# A nanobody against a KEOPS Pcc1-like subunit

The target is a Pcc1-like subunit of the KEOPS complex from a Candidatus Bathyarchaeota archaeon, possibly just one domain of the protein. The site is mostly helical, with loop residues at its edge.

Target sequence: MERVDPSGPVYAEITIDLPGDLADVMEGSLAPEVERPTSERSQVEVVAGEGKLVIRIKASDVAALRAAVNSYLRWVGAILDVVGSIE

Starting nanobody: QVQLVESGGGLVQAGGSLRLSCVVSGSTFDNNIMGWYRQAPGKQRELVAAIFRGGHAYYVDSVKGRFTISKDNAKKTVYLQMNSLKPEDTADYFCNLLLLGDDITKVWGQGTQVTVSS

Here is the predicted structure of the unmutated complex.
């Protein structure tokens, strides 16, 4: 049975379209988490610009990728819930 | 253990002003997302204002231009300056702190009552 090589790096990119300056707010709110990575097996970049938030994740394996994706989406969701309460 | 203590509520005539304070203890204050919520009798708690890292602030439309949220990192305090108060602003006001770490945590204070008379 052949599988994708789990020891090679894996990569994910999440792009979220956000109105106004909300992308900038999101980038700033996630910056502390980017500076203190969830594990040494992943690296994350968060960039805001032109109404978009881009989260780029490089991980050593699929398990690390899944963990990082899940964490960042949970955090994004929590921040959006705050903003959504305003709307 | 993180604790939030609100103060500054009271009775005020319409058109008046109040400043609410929320002091945070037991946690690092930096990089927290904080907000003020309010709950009128028989209604659900609603967000009034939120302040994000870097000082970006968001307001519900009904208070925009009248209320200002701000932080003092040295005092570990978030403020809500409420101007041009209306009777419909009458509510219990609660401070909230959102922690994003490994577990997302919402911490609430006990509230401070604001009553605006006609």
């Amino acid at each position: 049975m052949e599988r994708v090589d789990p020891s090679g790096p894996v990569y994910a990119e999440i792009t979220i379209d956000l109105p106004g300056d909300l992308a900038d707010v999101m980038e700033g709110s996630l910056a502390p988490e980017v500076e203190r990575p969830t594990s040494e097996r992943s690296q994350v970049e968060v960039v805001a610009g032109e109404g978009k938030l881009v989260i780029r994740i490089k991980a050593s394996d699929v398990a690390a990728l899944r963990a990082a994706v899940n964490s960042y989406l949970r955090w994004v969701g929590a921040i959006l819930d705050v903003v959504g309460s305003i709307e | 253990q993180v604790q939030l203590v609100e103060s500054g509520g009271g009775l005020v005539q319409a058109g008046g002003s109040l400043r609410l304070s929320c002091v945070v203890s037991g946690s690092t204050f930096d990089n927290n997302i904080m907000g003020w919520y309010r709950q009128a009798p028989g209604k659900q708690r609603e967000l009034v204002a939120a302040i994000f890292r870097g000082g970006h602030a968001y307001y519900v439309d009904s208070v925009k231009g009248r209320f200002t949220i701000s932080k003092d990192n040295a005092k570990k305090t978030v403020y809500l300056q409420m101007n041009s108060l209306k009777p419909e602003d009458t509510a219990d006001y609660f401070c909230n702190l959102l922690l994003l770490g490994d577990d997302i945590t919402k911490v609430w204070g006990q509230g401070t009552q604001v009553t605006v008379s006609s």

All structures and binding changes here are predictions; none comes from experiment. Numbering is sequential along each chain, without an antibody scheme. Edits are always in the binder, and each mutant is built on and compared with the reference, the best design so far.

## CDR2 and CDR1

Y to K at position 58 is predicted to be advantageous. The tyrosine hydrogen-bonds to target D21 and lies against V25 and I86. Lysine forms a salt bridge with D21 and rests on target L22 and I86, so pairing opposite charges probably helps. This mutant becomes the reference.

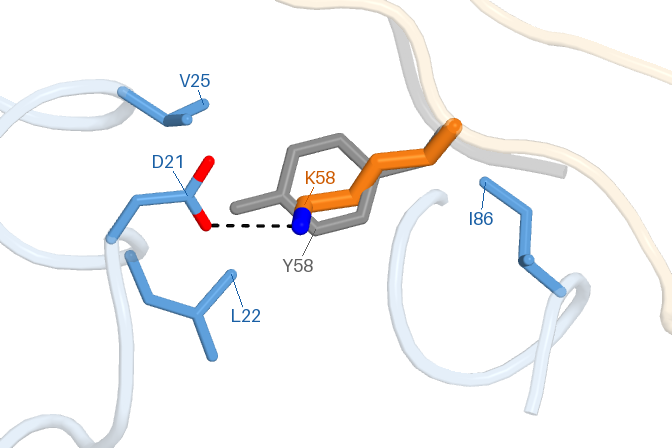
Y to K at position 58 beside target D21, L22, V25 and I86, with the old side chain gray, the new orange and the target blue. Throughout, dashed lines are the polar contacts of just the one model drawn; the text goes by what most predictions agree on, which may be fewer bonds.

With N to D at position 31, the modelled interface improves, and the edit is kept. Asparagine only grazes target P32 and aspartate makes no stable contact, so the contacts leave this gain unexplained.

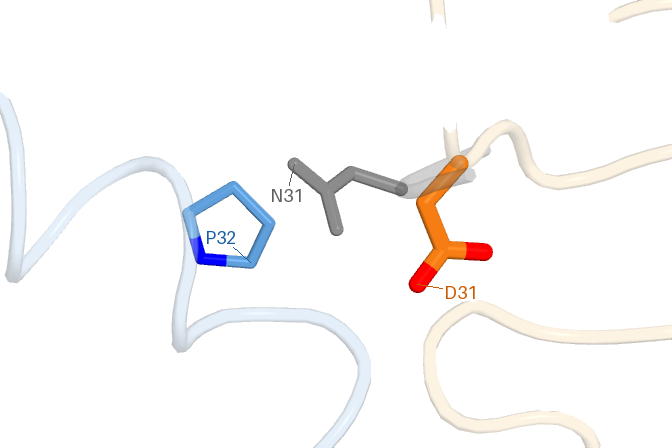
N to D at position 31, near target P32.

A mutant combining I to F at position 33, Y to P at position 59 and G to I at position 101 scores far below the reference. F33 adds target V82 to its contact with I79, and position 59 still just brushes target I86. I101 loses glycine's backbone hydrogen bond to target W75. That loss could matter, as could proline's rigidity, but the effects cannot be separated.

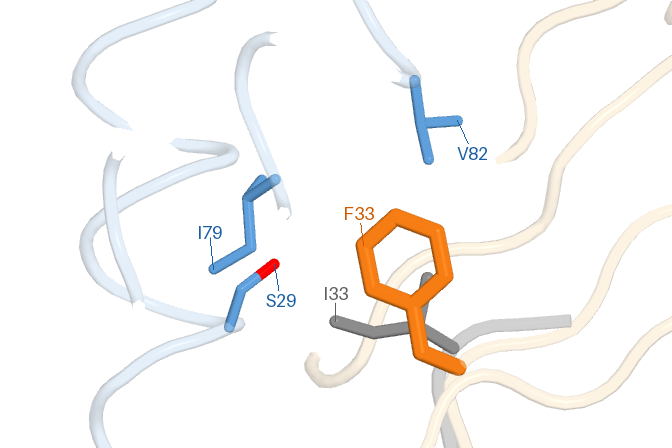
I to F at position 33, with target S29, I79 and V82.

## The target's nonpolar face and its rim

L to S at position 98, in CDR3, is predicted to be highly damaging. Leucine sits against target A78, whereas serine hardly reaches V82. The small polar side chain probably leaves nonpolar surface poorly covered.

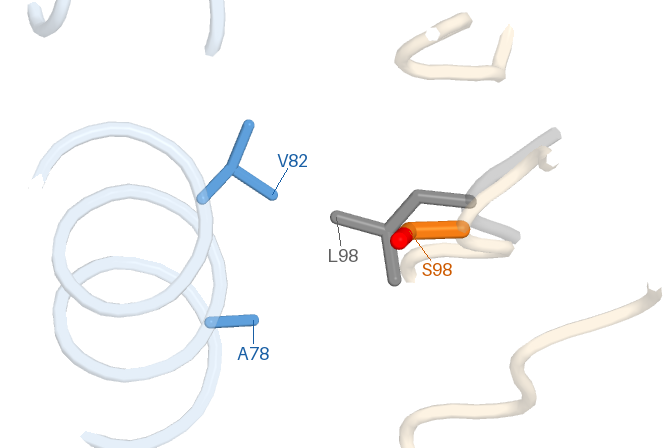
L to S at position 98, with target A78 and V82.

The modelled interface deteriorates sharply with F to Q at position 52. The ring covers target V25, I79, V82 and V83. Glutamine keeps V25 but turns toward target G28 and hydrogen-bonds to S29. Those polar contacts apparently cannot replace the burial of a hydrophobic patch.

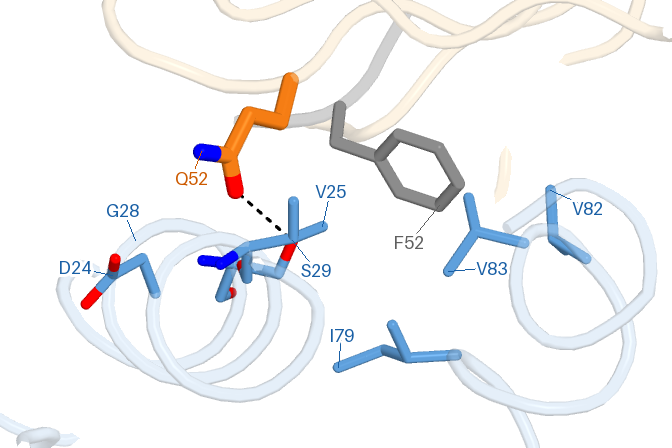
F to Q at position 52, among target V25, G28, S29, I79, V82 and V83.

R to S at position 53 is predicted to be tolerated, leaving the reference in place. Serine still touches target S29 and P32 but gives up arginine's salt bridge to E33 and hydrogen bond to the S29 backbone. Those bonds seem to offer little net benefit, perhaps because water competes for them.

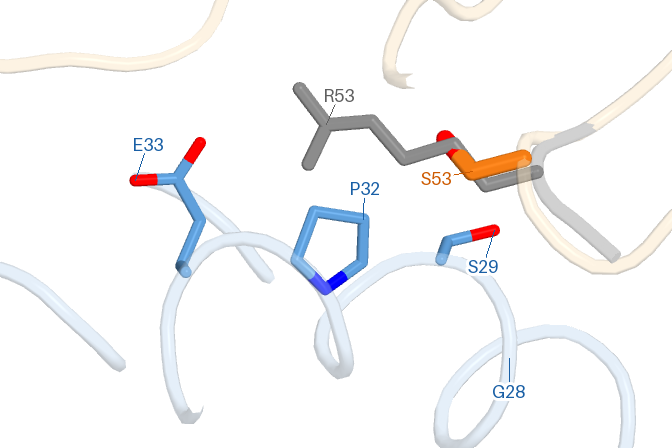
R to S at position 53, with target S29, P32 and E33.

## CDR3 along the target helix

Together, G to D at position 54 and G to T at position 101 score well below the reference. D54 gains contact with target G28, and T101 retains the backbone bond to target W75, while binder H56 leaves target D24. Either glycine may permit a loop shape that other residues resist.

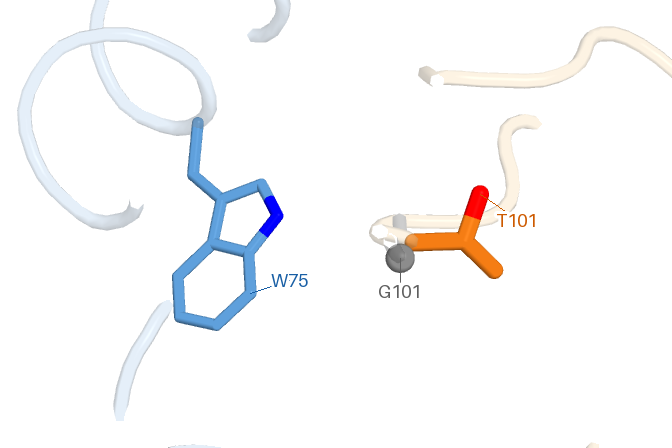
G to T at position 101, beside target W75.

D to Q at position 102 scores level with the reference and is not adopted. Both residues hydrogen-bond to target R74 through the backbone, which may be why the side chain's charge matters little.

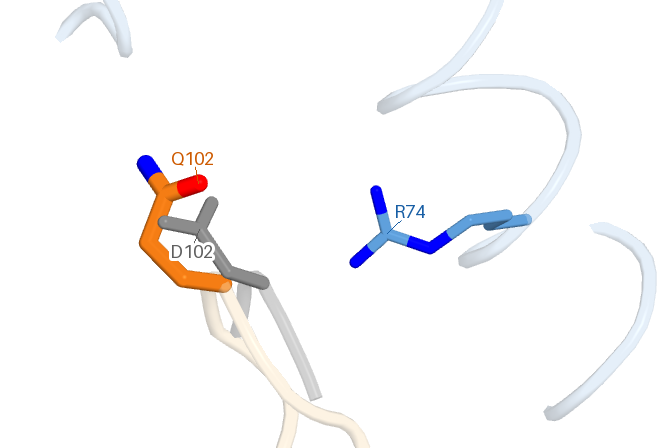
D to Q at position 102, beside target R74.

Pairing Y to L at position 59 with G to Y at position 101 is predicted to be damaging. The faint contact of position 59 with target I86 persists, as does the backbone bond from 101 to target W75. The contacts offer no clear cause.

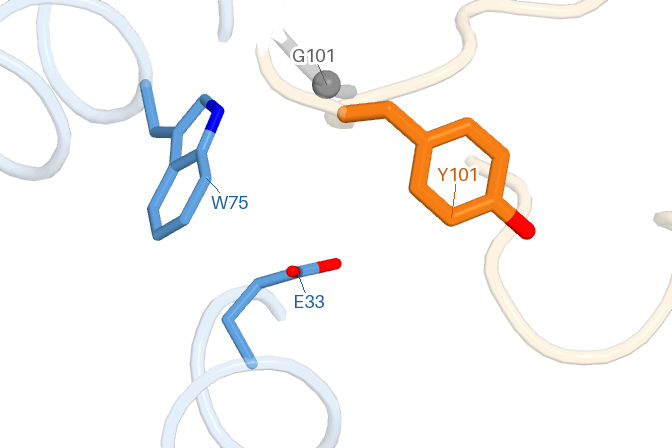
G to Y at position 101, with target E33 and W75.

When G to S at position 54, G to V at position 101 and I to V at position 104 come together, the modelled interface deteriorates greatly. S54 meets target G28 and V101 keeps its backbone bond. The shorter V104 holds target R74 and A78 but loses W75, and binder V60 loses target I86. Any of the edits could contribute.

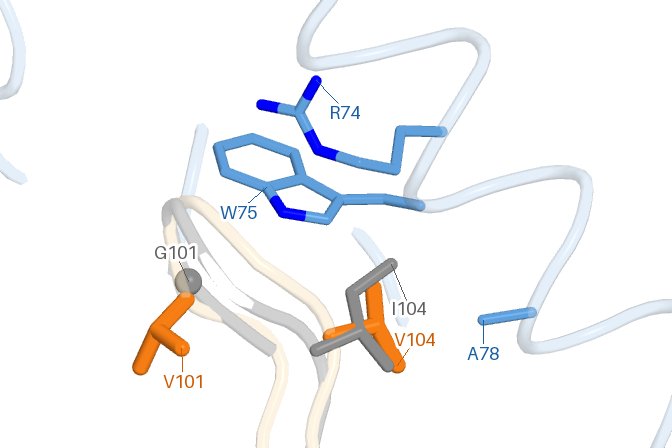
I to V at position 104 and G to V at position 101, with target R74, W75 and A78.

On its own, I to Y at position 104 scores below the reference. Tyrosine also keeps target R74 and A78 while losing W75. Since both a smaller and a larger residue miss that ring, isoleucine's shape probably fits this spot best.

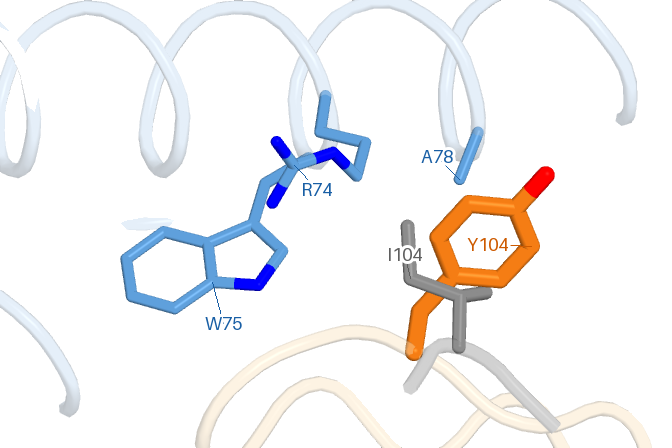
I to Y at position 104, with target R74, W75 and A78.

## Across CDR2 and CDR3

K to T at position 58 with L to F at position 100 is predicted to be severely damaging. Threonine keeps target I86 but loses L22 and the D21 salt bridge. F100 extends from target W75 to E33 and I79, while binder L98 shifts from target A78 to V82. The missing charge pair and the bulkier ring are both plausible causes.

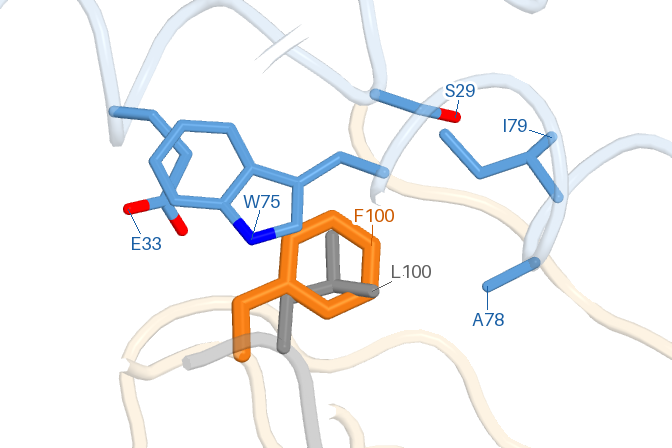
L to F at position 100, with target E33, W75, A78 and I79.

The combination of R to D at position 53, G to T at position 54 and L to D at position 98 scores far below the reference. Its placement on the target is too uncertain to assign contacts. Aspartate plausibly suits neither the neighborhood of target E33 nor the nonpolar spot at A78.

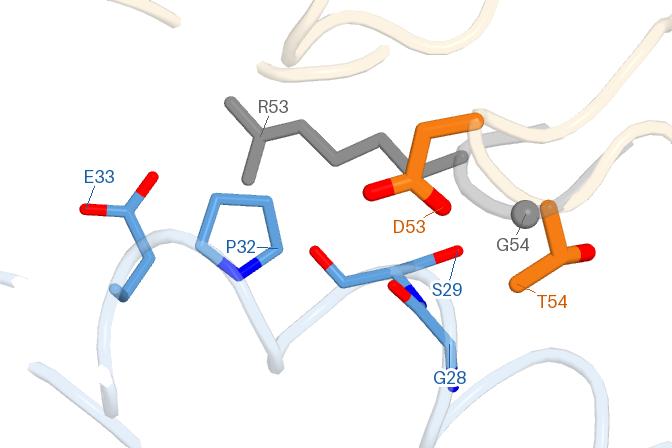
R to D at position 53 and G to T at position 54, laid onto the earlier design's pose near target G28, S29, P32 and E33.

F to Y at position 52 makes the modelled interface deteriorate steeply. Tyrosine keeps the ring's hydrophobic partners and adds a hydrogen bond to the backbone of target V83, though binder H56 loses target D24. These contacts hardly explain so large a drop; burying the hydroxyl may cost more than its bond returns.

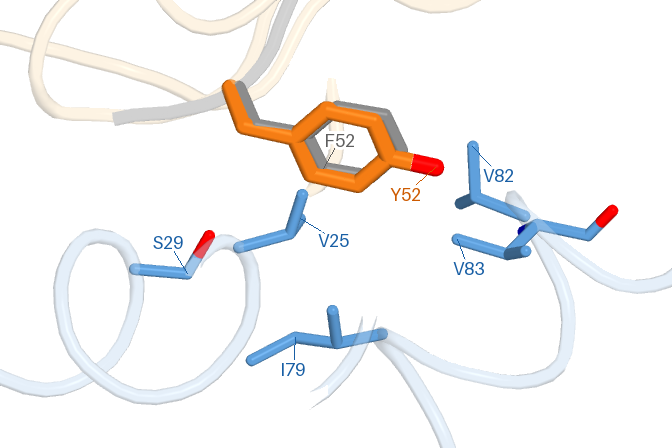
F to Y at position 52, with target V25, I79, V82 and V83.

R to G at position 53 plus Y to L at position 59 scores above the reference and replaces it. Glycine gives up target P32 and the E33 salt bridge, bonding to S29 through its own backbone. L59 remains marginal. Binder F52 now reaches target I86, and K58 adds a salt bridge with target E87. CDR2 may be settling differently, though neither edit is tested alone.

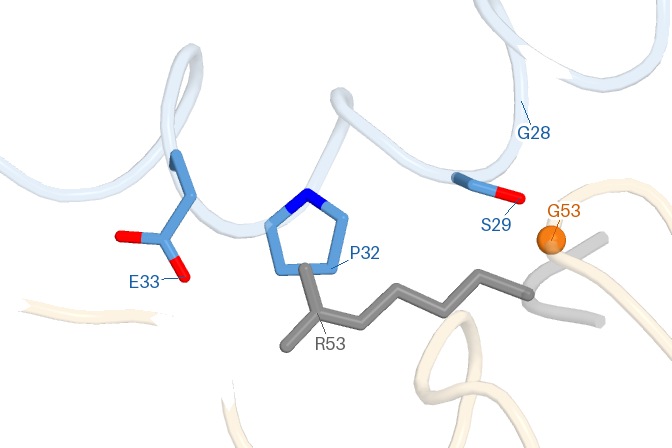
R to G at position 53, with target G28, S29, P32 and E33.

I to V at position 33, H to V at position 56 and L to Y at position 59 are jointly predicted to be advantageous, and all carry forward. V33 only skims target S29, I79 and V82, while V56 keeps target V25 and drops D24. Y59 still grazes target I86. Binder L98 regains target A78, and G101 adds a backbone bond to target E33. Smaller side chains may let the loops seat better, but the credit cannot be divided.

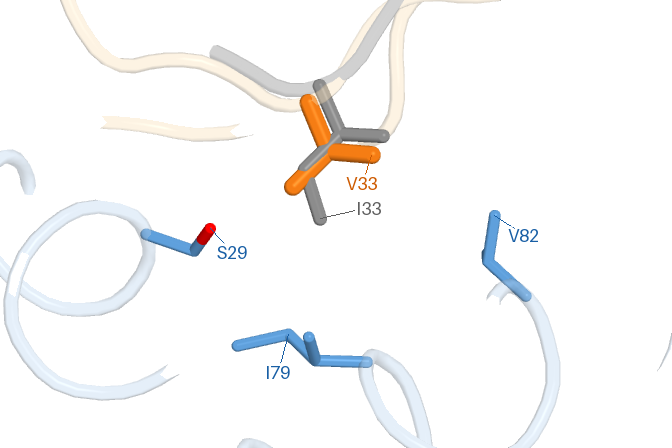
I to V at position 33, with target S29, I79 and V82.

With G to Y at position 53, G to T at position 54 and G to L at position 101, the modelled interface deteriorates heavily. Y53 trades the backbone bond to target S29 for contact with P32, and T54 presses on target G28. L101 keeps its bond to target W75 but loses the one to E33. Added bulk may disturb these loop backbones.

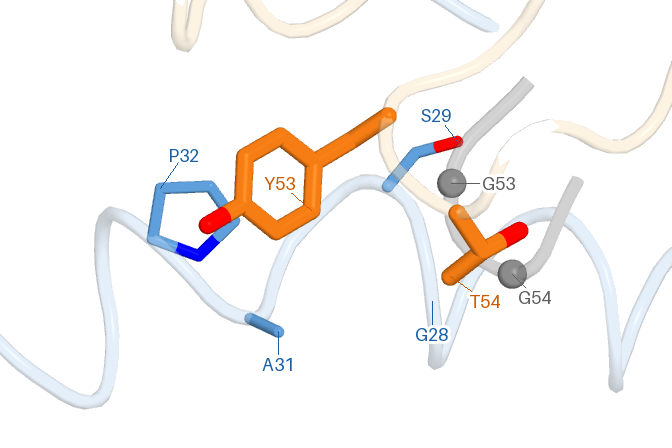
G to Y at position 53 and G to T at position 54, with target G28, S29, A31 and P32.

F to V at position 52 scores far below the reference. Valine retains target V25 but falls short of I79, V82 and V83. Hydrophobicity alone seems insufficient without the ring's reach.

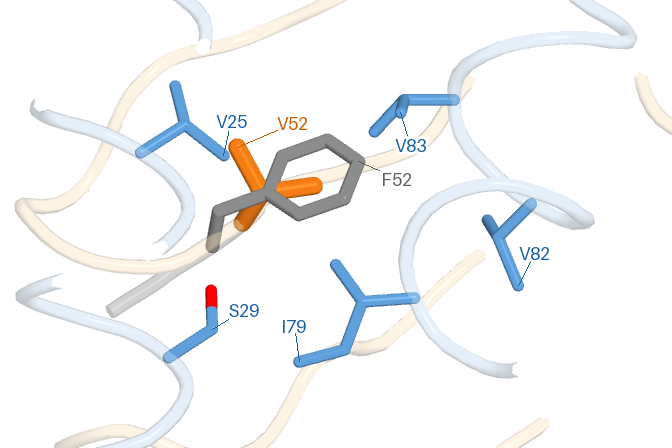
F to V at position 52, with target V25, I79, V82 and V83.

L to Q at position 100 is predicted to be very damaging. Both residues lie against target E33 and W75, but binder G101 loses its bond to E33. A polar amide is probably a poorer partner than leucine for the tryptophan ring.

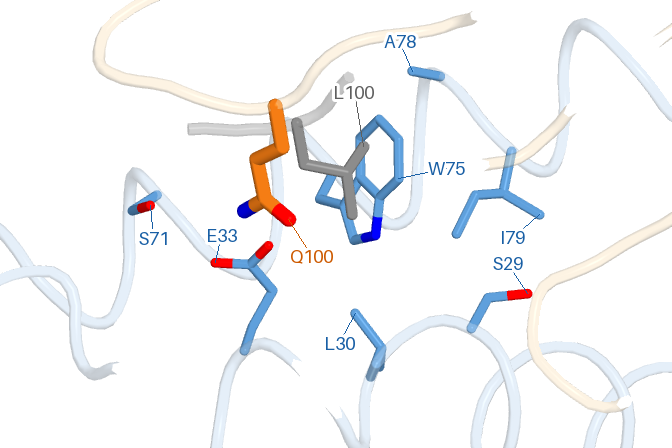
L to Q at position 100, with target E33, W75 and neighboring residues.

## The whole interface

The best design is the reference that introduces V33 and V56, also carrying D31, G53 and K58. It scores far above the starting nanobody, with a confidently predicted interface.

Final sequence: QVQLVESGGGLVQAGGSLRLSCVVSGSTFDDNVMGWYRQAPGKQRELVAAIFGGGVAKYVDSVKGRFTISKDNAKKTVYLQMNSLKPEDTADYFCNLLLLGDDITKVWGQGTQVTVSS

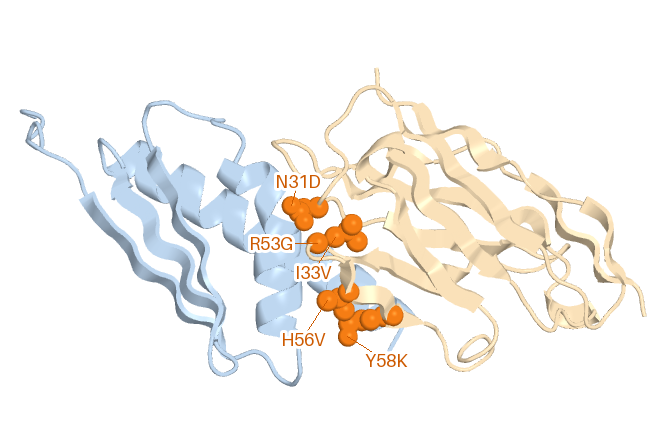
The final complex, with the target pale blue, the binder pale orange and side chains that differ from the start as orange spheres.

The predictions favor a well-fitted hydrophobic center: binder F52 across target V25, I79, V82 and V83, L98 on target A78, L100 on target W75, and I104 against target R74, W75 and A78. At the edge, they favor lysine at binder position 58, pairing with target D21 and E87. Aspartate at 31 is preferred for unclear reasons, and the valines at 33 and 56 are supported only jointly.

Backbone bonds from binder G53, G101 and D102 complete the interface, with 53 also accepting serine and 102 glutamine. Keeping glycine at 54 and 101 looks prudent, although neither is ever replaced alone. Above all, the predictions argue against polar side chains at 52, 98 and 100, even a single added hydroxyl at 52, and against shrinking 52 or enlarging 104.